Client: Which surface of the target does this nanobody cover?

Consultant: It covers a strand, a short loop and the neighbouring helical face of a DUF1652 domain-containing protein from Pseudomonadaceae. All structures and binding effects here come from computation rather than measurement.

Client: The target sequence is: MLSTLELRHIIESAFLPLECTCKAVAEDCLSITIMNNGKTQLHVANVNPSVLIDSNSINRLIADIKSELSLTETRGAQVINRNH

The starting nanobody is: QVQLVESGGGLVQAGGSLRLSCAASGSTLLIYESGWYRQAPGKQRELVATIKNSGSTNYADSVKGRFTISRDNAKNTVYLQMNSLKPEDTAVYYCRHERNINGEDDPYWGQGTQVTVSS

Computed backbone of the complex, before any changes:
Amino acid sequence: MLSTLELRHIIESAFLPLECTCKAVAEDCLSITIMNNGKTQLHVANVNPSVLIDSNSINRLIADIKSELSLTETRGAQVINRNH
Amino acid sequence: QVQLVESGGGLVQAGGSLRLSCAASGSTLLIYESGWYRQAPGKQRELVATIKNSGSTNYADSVKGRFTISRDNAKNTVYLQMNSLKPEDTAVYYCRHERNINGEDDPYWGQGTQVTVSS
Repeated sequence: MLSTLELRHIIESAFLPLECTCKAVAEDCLSITIMNNGKTQLHVANVNPSVLIDSNSINRLIADIKSELSLTETRGAQVINRNH
Repeated sequence: QVQLVESGGGLVQAGGSLRLSCAASGSTLLIYESGWYRQAPGKQRELVATIKNSGSTNYADSVKGRFTISRDNAKNTVYLQMNSLKPEDTAVYYCRHERNINGEDDPYWGQGTQVTVSS
């Protein structure tokens, strides 16, 4: 079982060269913020670290966040928001 | 993309029990709260029970002591154990999973499973 600090470092390193800040928040959850040049590109709240038990689950989380980040970048570039 | 499939509904006599299951296909790692809602004919959809990723639960007053929500993270499944069923529990029961992206609620809903309680 990874420590909270080790888990946060793994997550924060996964999005380089983008800035990623992973903070512990209420109810023992994580908040993950991805920034580019000081501008927030994605914020994911209330991630439960207790289900991140192995490298497979951690890599899945990273992949899920990268997928959301890609959608956010597309929306920002085109301002297309049909299902909001 | 998460798809939710409810099962376990059906016809049961008053006083009986049913266990609803909500299986998720796809990753639920971003889900912070799951729950069961129900809608009887001619009524608005109402909360029945919720469970947060912390394990914290909440129940509607009308079901406290009779219904129990639980989660099996290994099976990616949320359950609703319904005991001491009453005719007023008759409704379509929906599973909901909730995530928060950029400060916005982003719910996923199942298709619903019918529960009918006969007197």

Numbering runs sequentially along each chain, without an antibody scheme. What happens to the binder with lysine in place of Ser27 and methionine in place of Ile101?

Consultant: Ser27, in CDR1, rests against target Arg60 and hydrogen-bonds to Asp64, while Ile101, in CDR3, lies on target Val44. Predicted binding is reduced, and no reliable pose emerges. Either mutation could be responsible. The starting design remains the template, meaning the best so far, on which each new design is built.

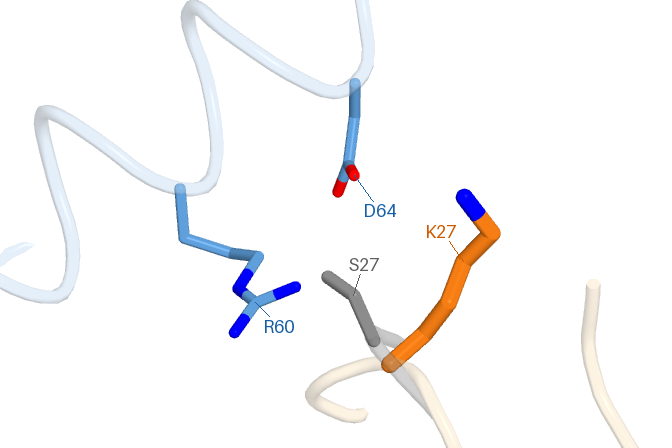
Lysine in place of Ser27, overlaid on the earlier pose, with the old side chain gray, the new one orange, and target Arg60 and Asp64 blue. The close-ups each come from a single predicted structure, whose polar contacts are dashed; the text follows the consensus of the predictions, so the two can differ.

Client: What about tyrosine in place of Ser27, alone?

Consultant: This replaces the same serine beside target Arg60 and Asp64, and it reduces predicted binding. The binder's placement becomes uncertain, perhaps because there is little room for a ring.

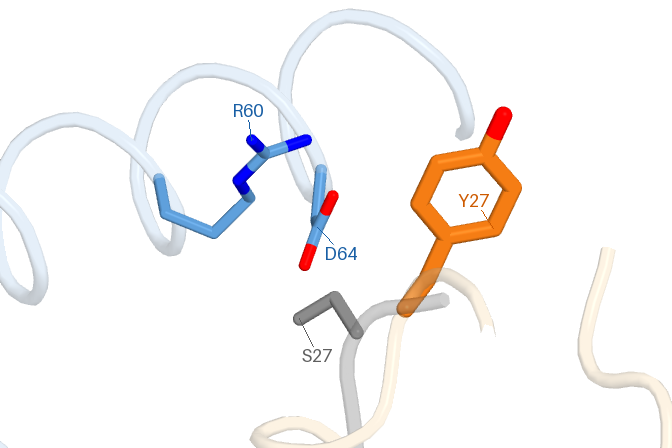
Tyrosine in place of Ser27, overlaid on the earlier pose near target Arg60 and Asp64.

Client: And serine in place of Leu29?

Consultant: Leu29, in CDR1, sits against target Val51, Arg60 and Leu61. Predicted binding is improved, and this becomes the template. Ser29 still touches target Leu61 and hydrogen-bonds to Asp64 through both backbone and side chain. Binder Ser27 loses target Arg60 and now merely rests on Asp64, while the backbone of binder Gln1 bonds to target Glu68. A small hydroxyl donor probably suits the target's aspartate better than a hydrocarbon does.

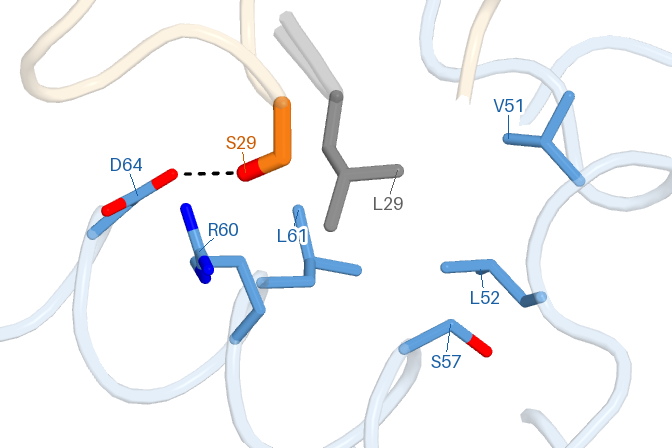
Serine in place of Leu29, with target residues including Val51, Arg60, Leu61 and Asp64.

Client: How does glycine in place of Ser27 fare?

Consultant: In the template, Ser27 leans on target Asp64. Predicted binding is essentially unchanged. Gly27 only grazes that aspartate, binder Ser29 settles against it, and binder Gln1 loses its bond to target Glu68. The Ser27 side chain seems to add little at this stage, but the template keeps it.

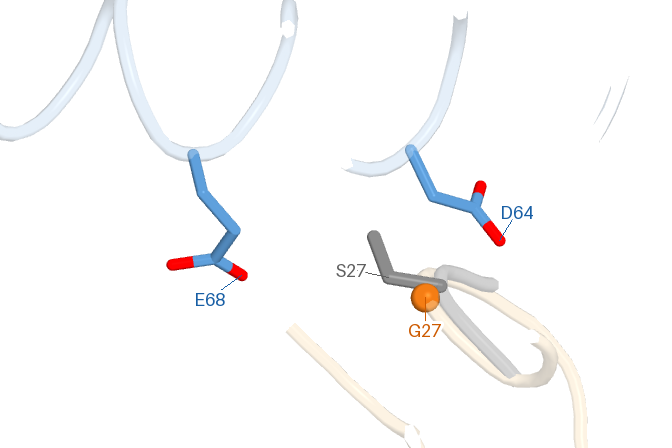
Glycine in place of Ser27, near target Asp64 and Glu68.

Client: And glycine in place of Ser29?

Consultant: Ser29 touches target Leu61 and hydrogen-bonds to Asp64. The mutation reduces predicted binding and leaves no dependable pose. Losing the hydroxyl and loosening the loop are both plausible causes.

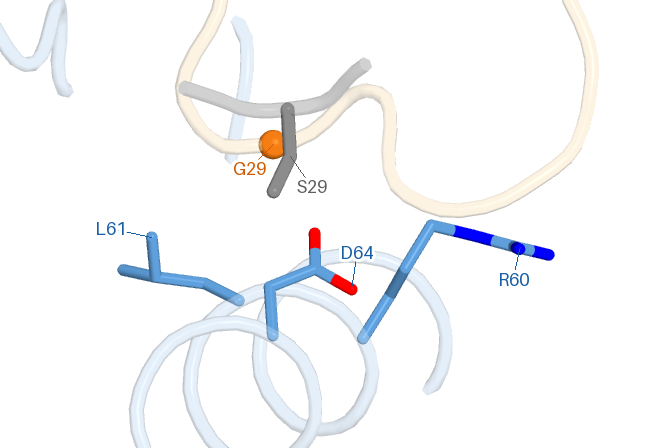
Glycine in place of Ser29, near target Arg60, Leu61 and Asp64.

Client: What about arginine in place of Ser29 with tyrosine in place of Ser54?

Consultant: Ser29 bonds to target Asp64, whereas Ser54, in CDR2, only brushes target Asn48. Predicted binding is reduced. Both replacements add bulk, but the pose is too uncertain to show which matters.

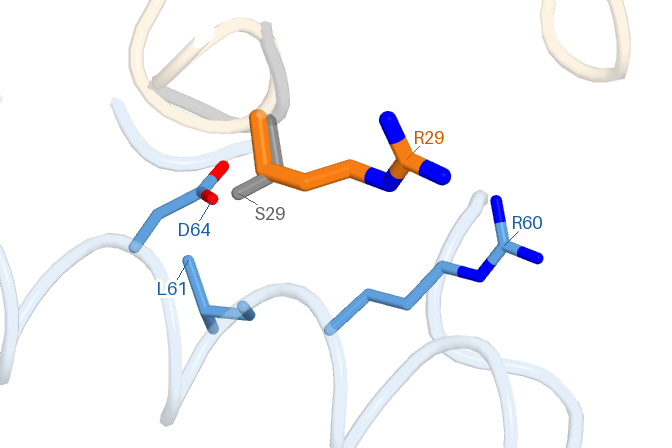
Arginine in place of Ser29, beside target Arg60, Leu61 and Asp64.

Client: Suppose arginine in place of Ser29 comes with serine in place of Thr28?

Consultant: Thr28, in CDR1, hardly reaches target Asp64, the partner of binder Ser29. This design also has reduced predicted binding and no trustworthy pose. Suspicion falls on the shared arginine, though neither pairing isolates it.

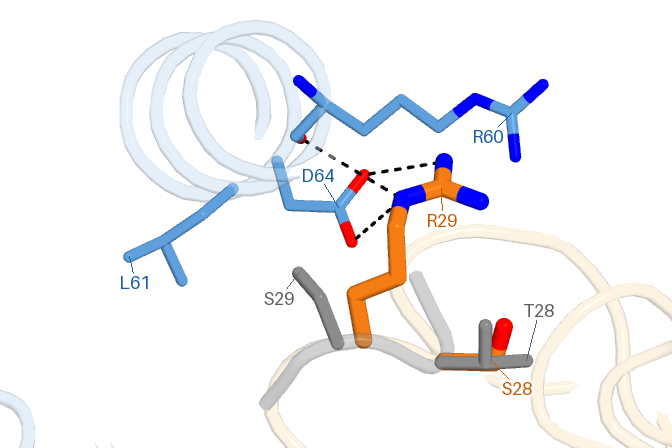
Arginine in place of Ser29 and serine in place of Thr28, near target Arg60, Leu61 and Asp64.

Client: What follows from glutamine in place of Leu30 and valine in place of Asn102?

Consultant: Leu30, in CDR1, lies against target Asp64. Asn102, in CDR3, uses both backbone and side chain to hydrogen-bond to the backbone of target His43. Predicted binding is greatly reduced, with no clear pose. Glutamine makes a hydrophobic position polar, and valine cannot form a side-chain hydrogen bond, so either could be costly.

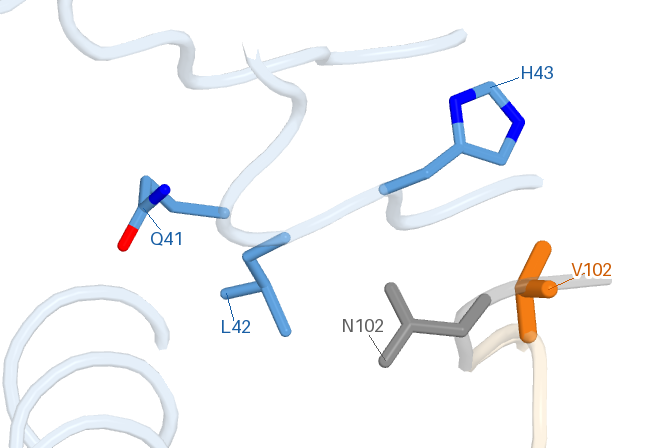
Valine in place of Asn102, overlaid on the earlier pose by target Gln41, Leu42 and His43.

Client: And asparagine in place of Ser54 with arginine in place of Asn100?

Consultant: Ser54 skims target Asn48, while Asn100, in CDR3, rests on target Ala45 and pairs with it backbone to backbone. Predicted binding is improved, and both mutations enter the template. The new residues keep those contacts, and binder Ser27 gains a hydrogen bond to target Glu68. The local contacts do not explain the gain, and neither mutation can take sole credit.

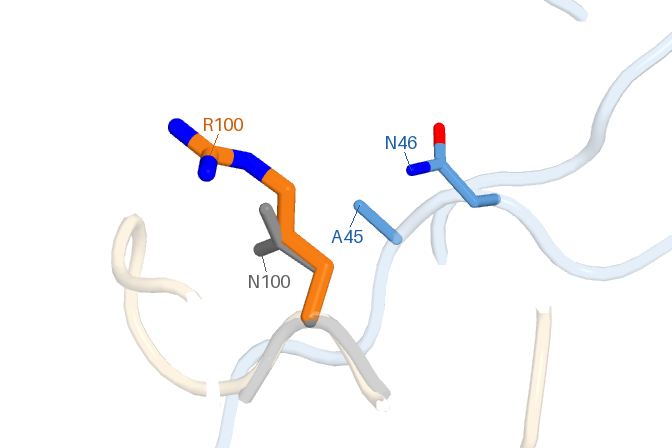
Arginine in place of Asn100, beside target Ala45 and Asn46.

Client: What does arginine in place of Ser29 do by itself?

Consultant: Ser29 still touches target Leu61 and bonds to Asp64. The result is reduced predicted binding. Arg29 keeps the backbone bond and forms a salt bridge with target Asp64, but it also lies against target Arg60. Repulsion between the positive charges, or simple crowding, may outweigh the bridge.

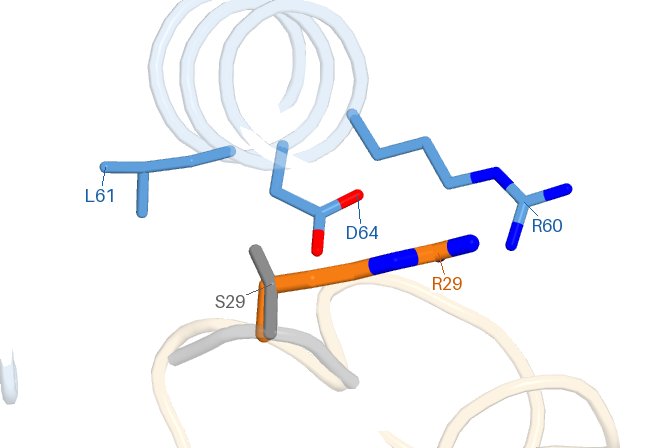
Arginine in place of Ser29, with target Arg60, Leu61 and Asp64.

Client: How about asparagine in place of Leu30 and leucine in place of Arg100?

Consultant: Leu30 contacts target Asp64, and Arg100 pairs with the backbone of target Ala45. Predicted binding is sharply reduced, and the pose is unresolved. A polar residue at binder position 30 is again a suspect, although losing the arginine may contribute.

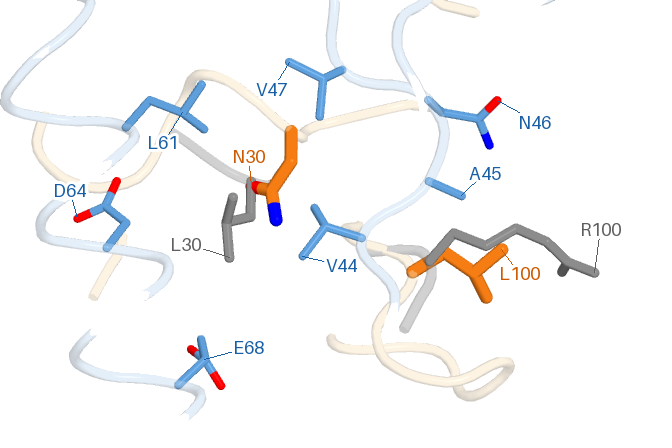
Asparagine in place of Leu30 and leucine in place of Arg100, with target residues including Ala45, Leu61 and Asp64.

Client: And tryptophan in place of Asn102 with arginine in place of Glu104?

Consultant: Asn102 bonds to the backbone of target His43, while Glu104, also in CDR3, has no lasting target contact. Together the mutations reduce predicted binding. Trp102 keeps the backbone pairing and spreads over target Thr40, Gln41 and Leu42, but the side-chain bond disappears and binder Ile101 leaves target Val44. Arg104 finds no steady partner. The added surface may not repay those losses, though the charge reversal could also matter.

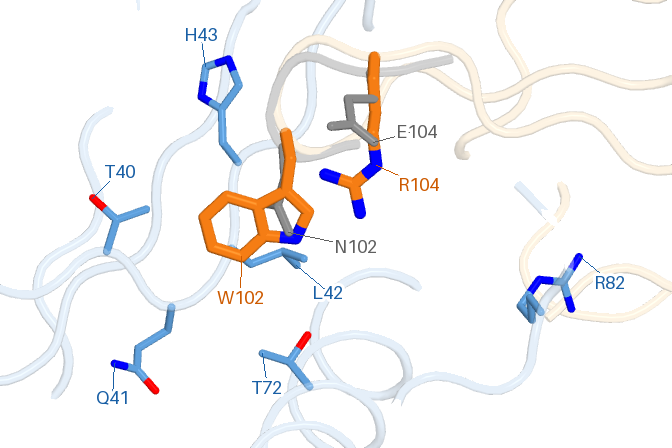
Tryptophan in place of Asn102 and arginine in place of Glu104, with target residues including Thr40, Gln41, Leu42 and His43.

Client: What about glutamine in place of Leu30 and aspartate in place of Gly103?

Consultant: Leu30 rests on target Asp64, and Gly103, in CDR3, scarcely meets target His43. There is a large reduction in predicted binding, and no convincing pose. That fits a need for the leucine, but the aspartate's effect cannot be separated out.

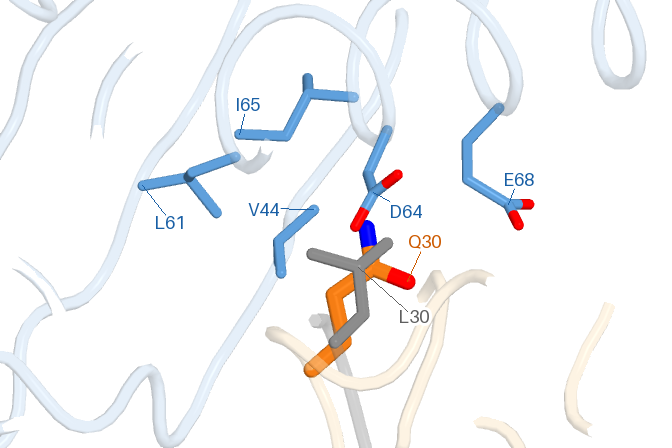
Glutamine in place of Leu30, among target Val44, Leu61, Asp64, Ile65 and Glu68.

Client: And histidine in place of Ser29?

Consultant: The serine offers its hydroxyl to target Asp64 and touches Leu61. Predicted binding is reduced. His29 still bonds to target Asp64 through backbone and side chain, but leans on Arg60 and Asp64 instead of Leu61. Hydrogen bonding alone seems insufficient, so small size probably matters too.

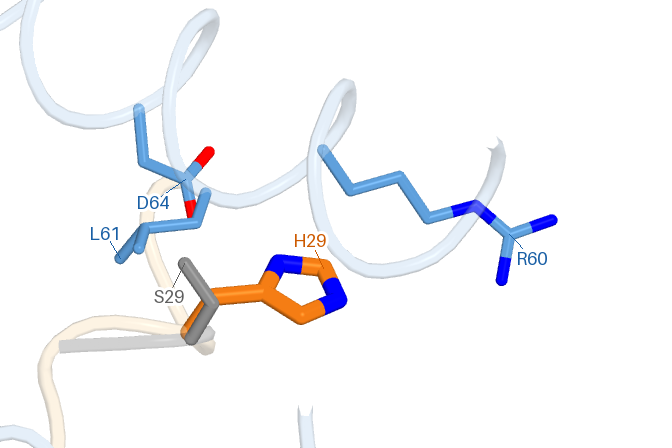
Histidine in place of Ser29, near target Arg60, Leu61 and Asp64.

Client: What happens with tyrosine in place of Ser27 and asparagine in place of Leu30?

Consultant: Both original residues touch target Asp64, and Ser27 also contacts and hydrogen-bonds to target Glu68. Predicted binding is greatly reduced, without a reliable pose. This tyrosine is already unfavorable alone in the starting design, and removing the leucine plausibly adds to the cost.

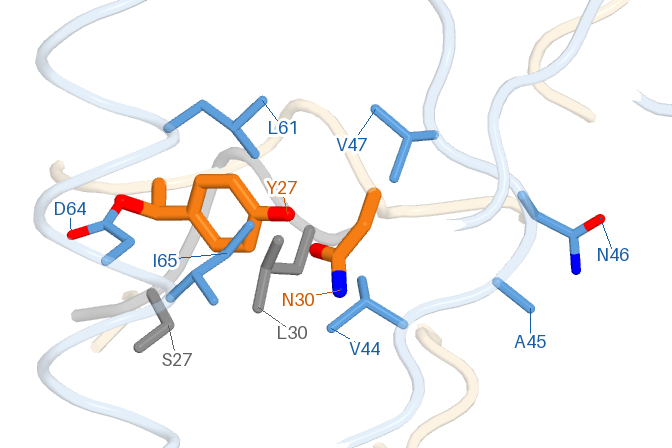
Tyrosine in place of Ser27 and asparagine in place of Leu30, with target residues including Val44, Leu61, Asp64 and Ile65.

Client: And glycine in place of Ser29 with asparagine in place of Arg100?

Consultant: Ser29 bonds to target Asp64 on the helix, and Arg100 to target Ala45 on the strand. This pair strongly reduces predicted binding and leaves the placement uncertain. The drop exceeds that for glycine alone on an earlier template, hinting that Arg100 contributes.

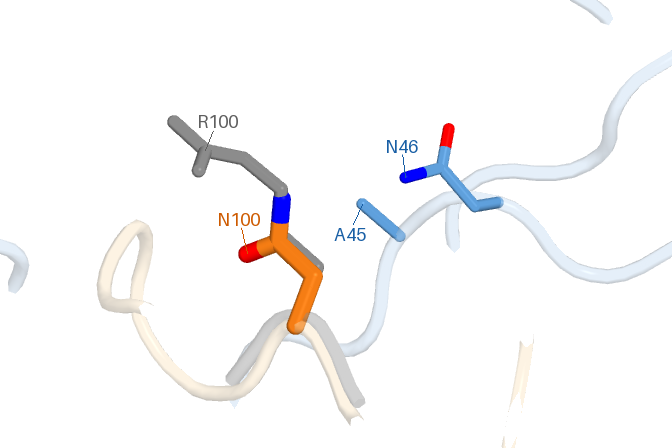
Asparagine in place of Arg100, beside target Ala45 and Asn46.

Client: How does tyrosine in place of Gly103 fare?

Consultant: Gly103 makes only glancing contact with target His43. Predicted binding is improved, so the tyrosine joins the template. It lies against that histidine and hydrogen-bonds to it, although binder Ser29 loses touch with target Leu61. A ring with a polar tip probably uses surface that glycine cannot reach.

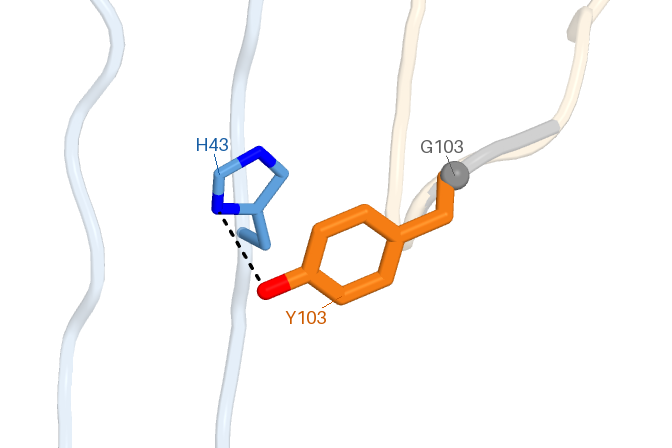
Tyrosine in place of Gly103, beside target His43.

Client: What about aspartate in place of Glu33 and threonine in place of Glu98?

Consultant: Neither Glu33 in CDR1 nor Glu98 in CDR3 has a steady target contact. The pair improves predicted binding and is carried forward. The new residues also lack steady contacts, so the interface offers no direct explanation. Altered loop shape or less negative charge is possible.

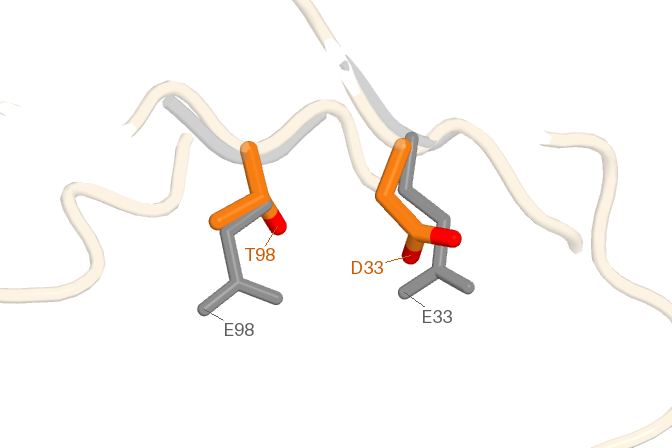
Aspartate in place of Glu33 and threonine in place of Glu98, with no target residue near enough to draw.

Client: Which design is best overall?

Consultant: It is this latest template: QVQLVESGGGLVQAGGSLRLSCAASGSTSLIYDSGWYRQAPGKQRELVATIKNNGSTNYADSVKGRFTISRDNAKNTVYLQMNSLKPEDTAVYYCRHTRRINYEDDPYWGQGTQVTVSS

It carries Ser29, Asp33, Asn54, Thr98, Arg100 and Tyr103. Predicted binding is greatly improved over the start, with moderate confidence in the modelled interface.

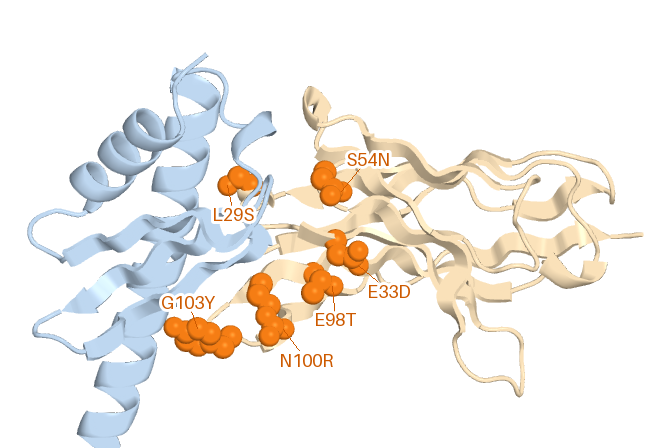
The final complex, with the target pale blue, the binder pale orange, and side chains that differ from the start as orange spheres.

Client: So what does this target want from a binder?

Consultant: Along the helix, the predictions favor a small hydrogen-bond donor at binder position 29, facing target Asp64, where serine outdoes leucine, glycine, arginine and histidine. They favor a small residue at binder position 27 and apparently leucine at 30, although its polar replacements always come with another mutation. Target Glu68 takes hydrogen bonds from binder Gln1 and Ser27, and a salt bridge from binder Arg99.

Along the strand, they favor backbone pairing from binder Arg100 and Asn102 to target Ala45 and His43, with hydrophobic Ile101 on target Val44 and aromatic Tyr103 on target His43. Binder Tyr32 and Asn53 cover target Asn46 and Asn48, though alternatives there are untested.

The predictions argue against bulk at binder positions 27 and 29, glycine at 29 and, less certainly, polar residues at 30 or giving up the side-chain hydrogen bond of Asn102.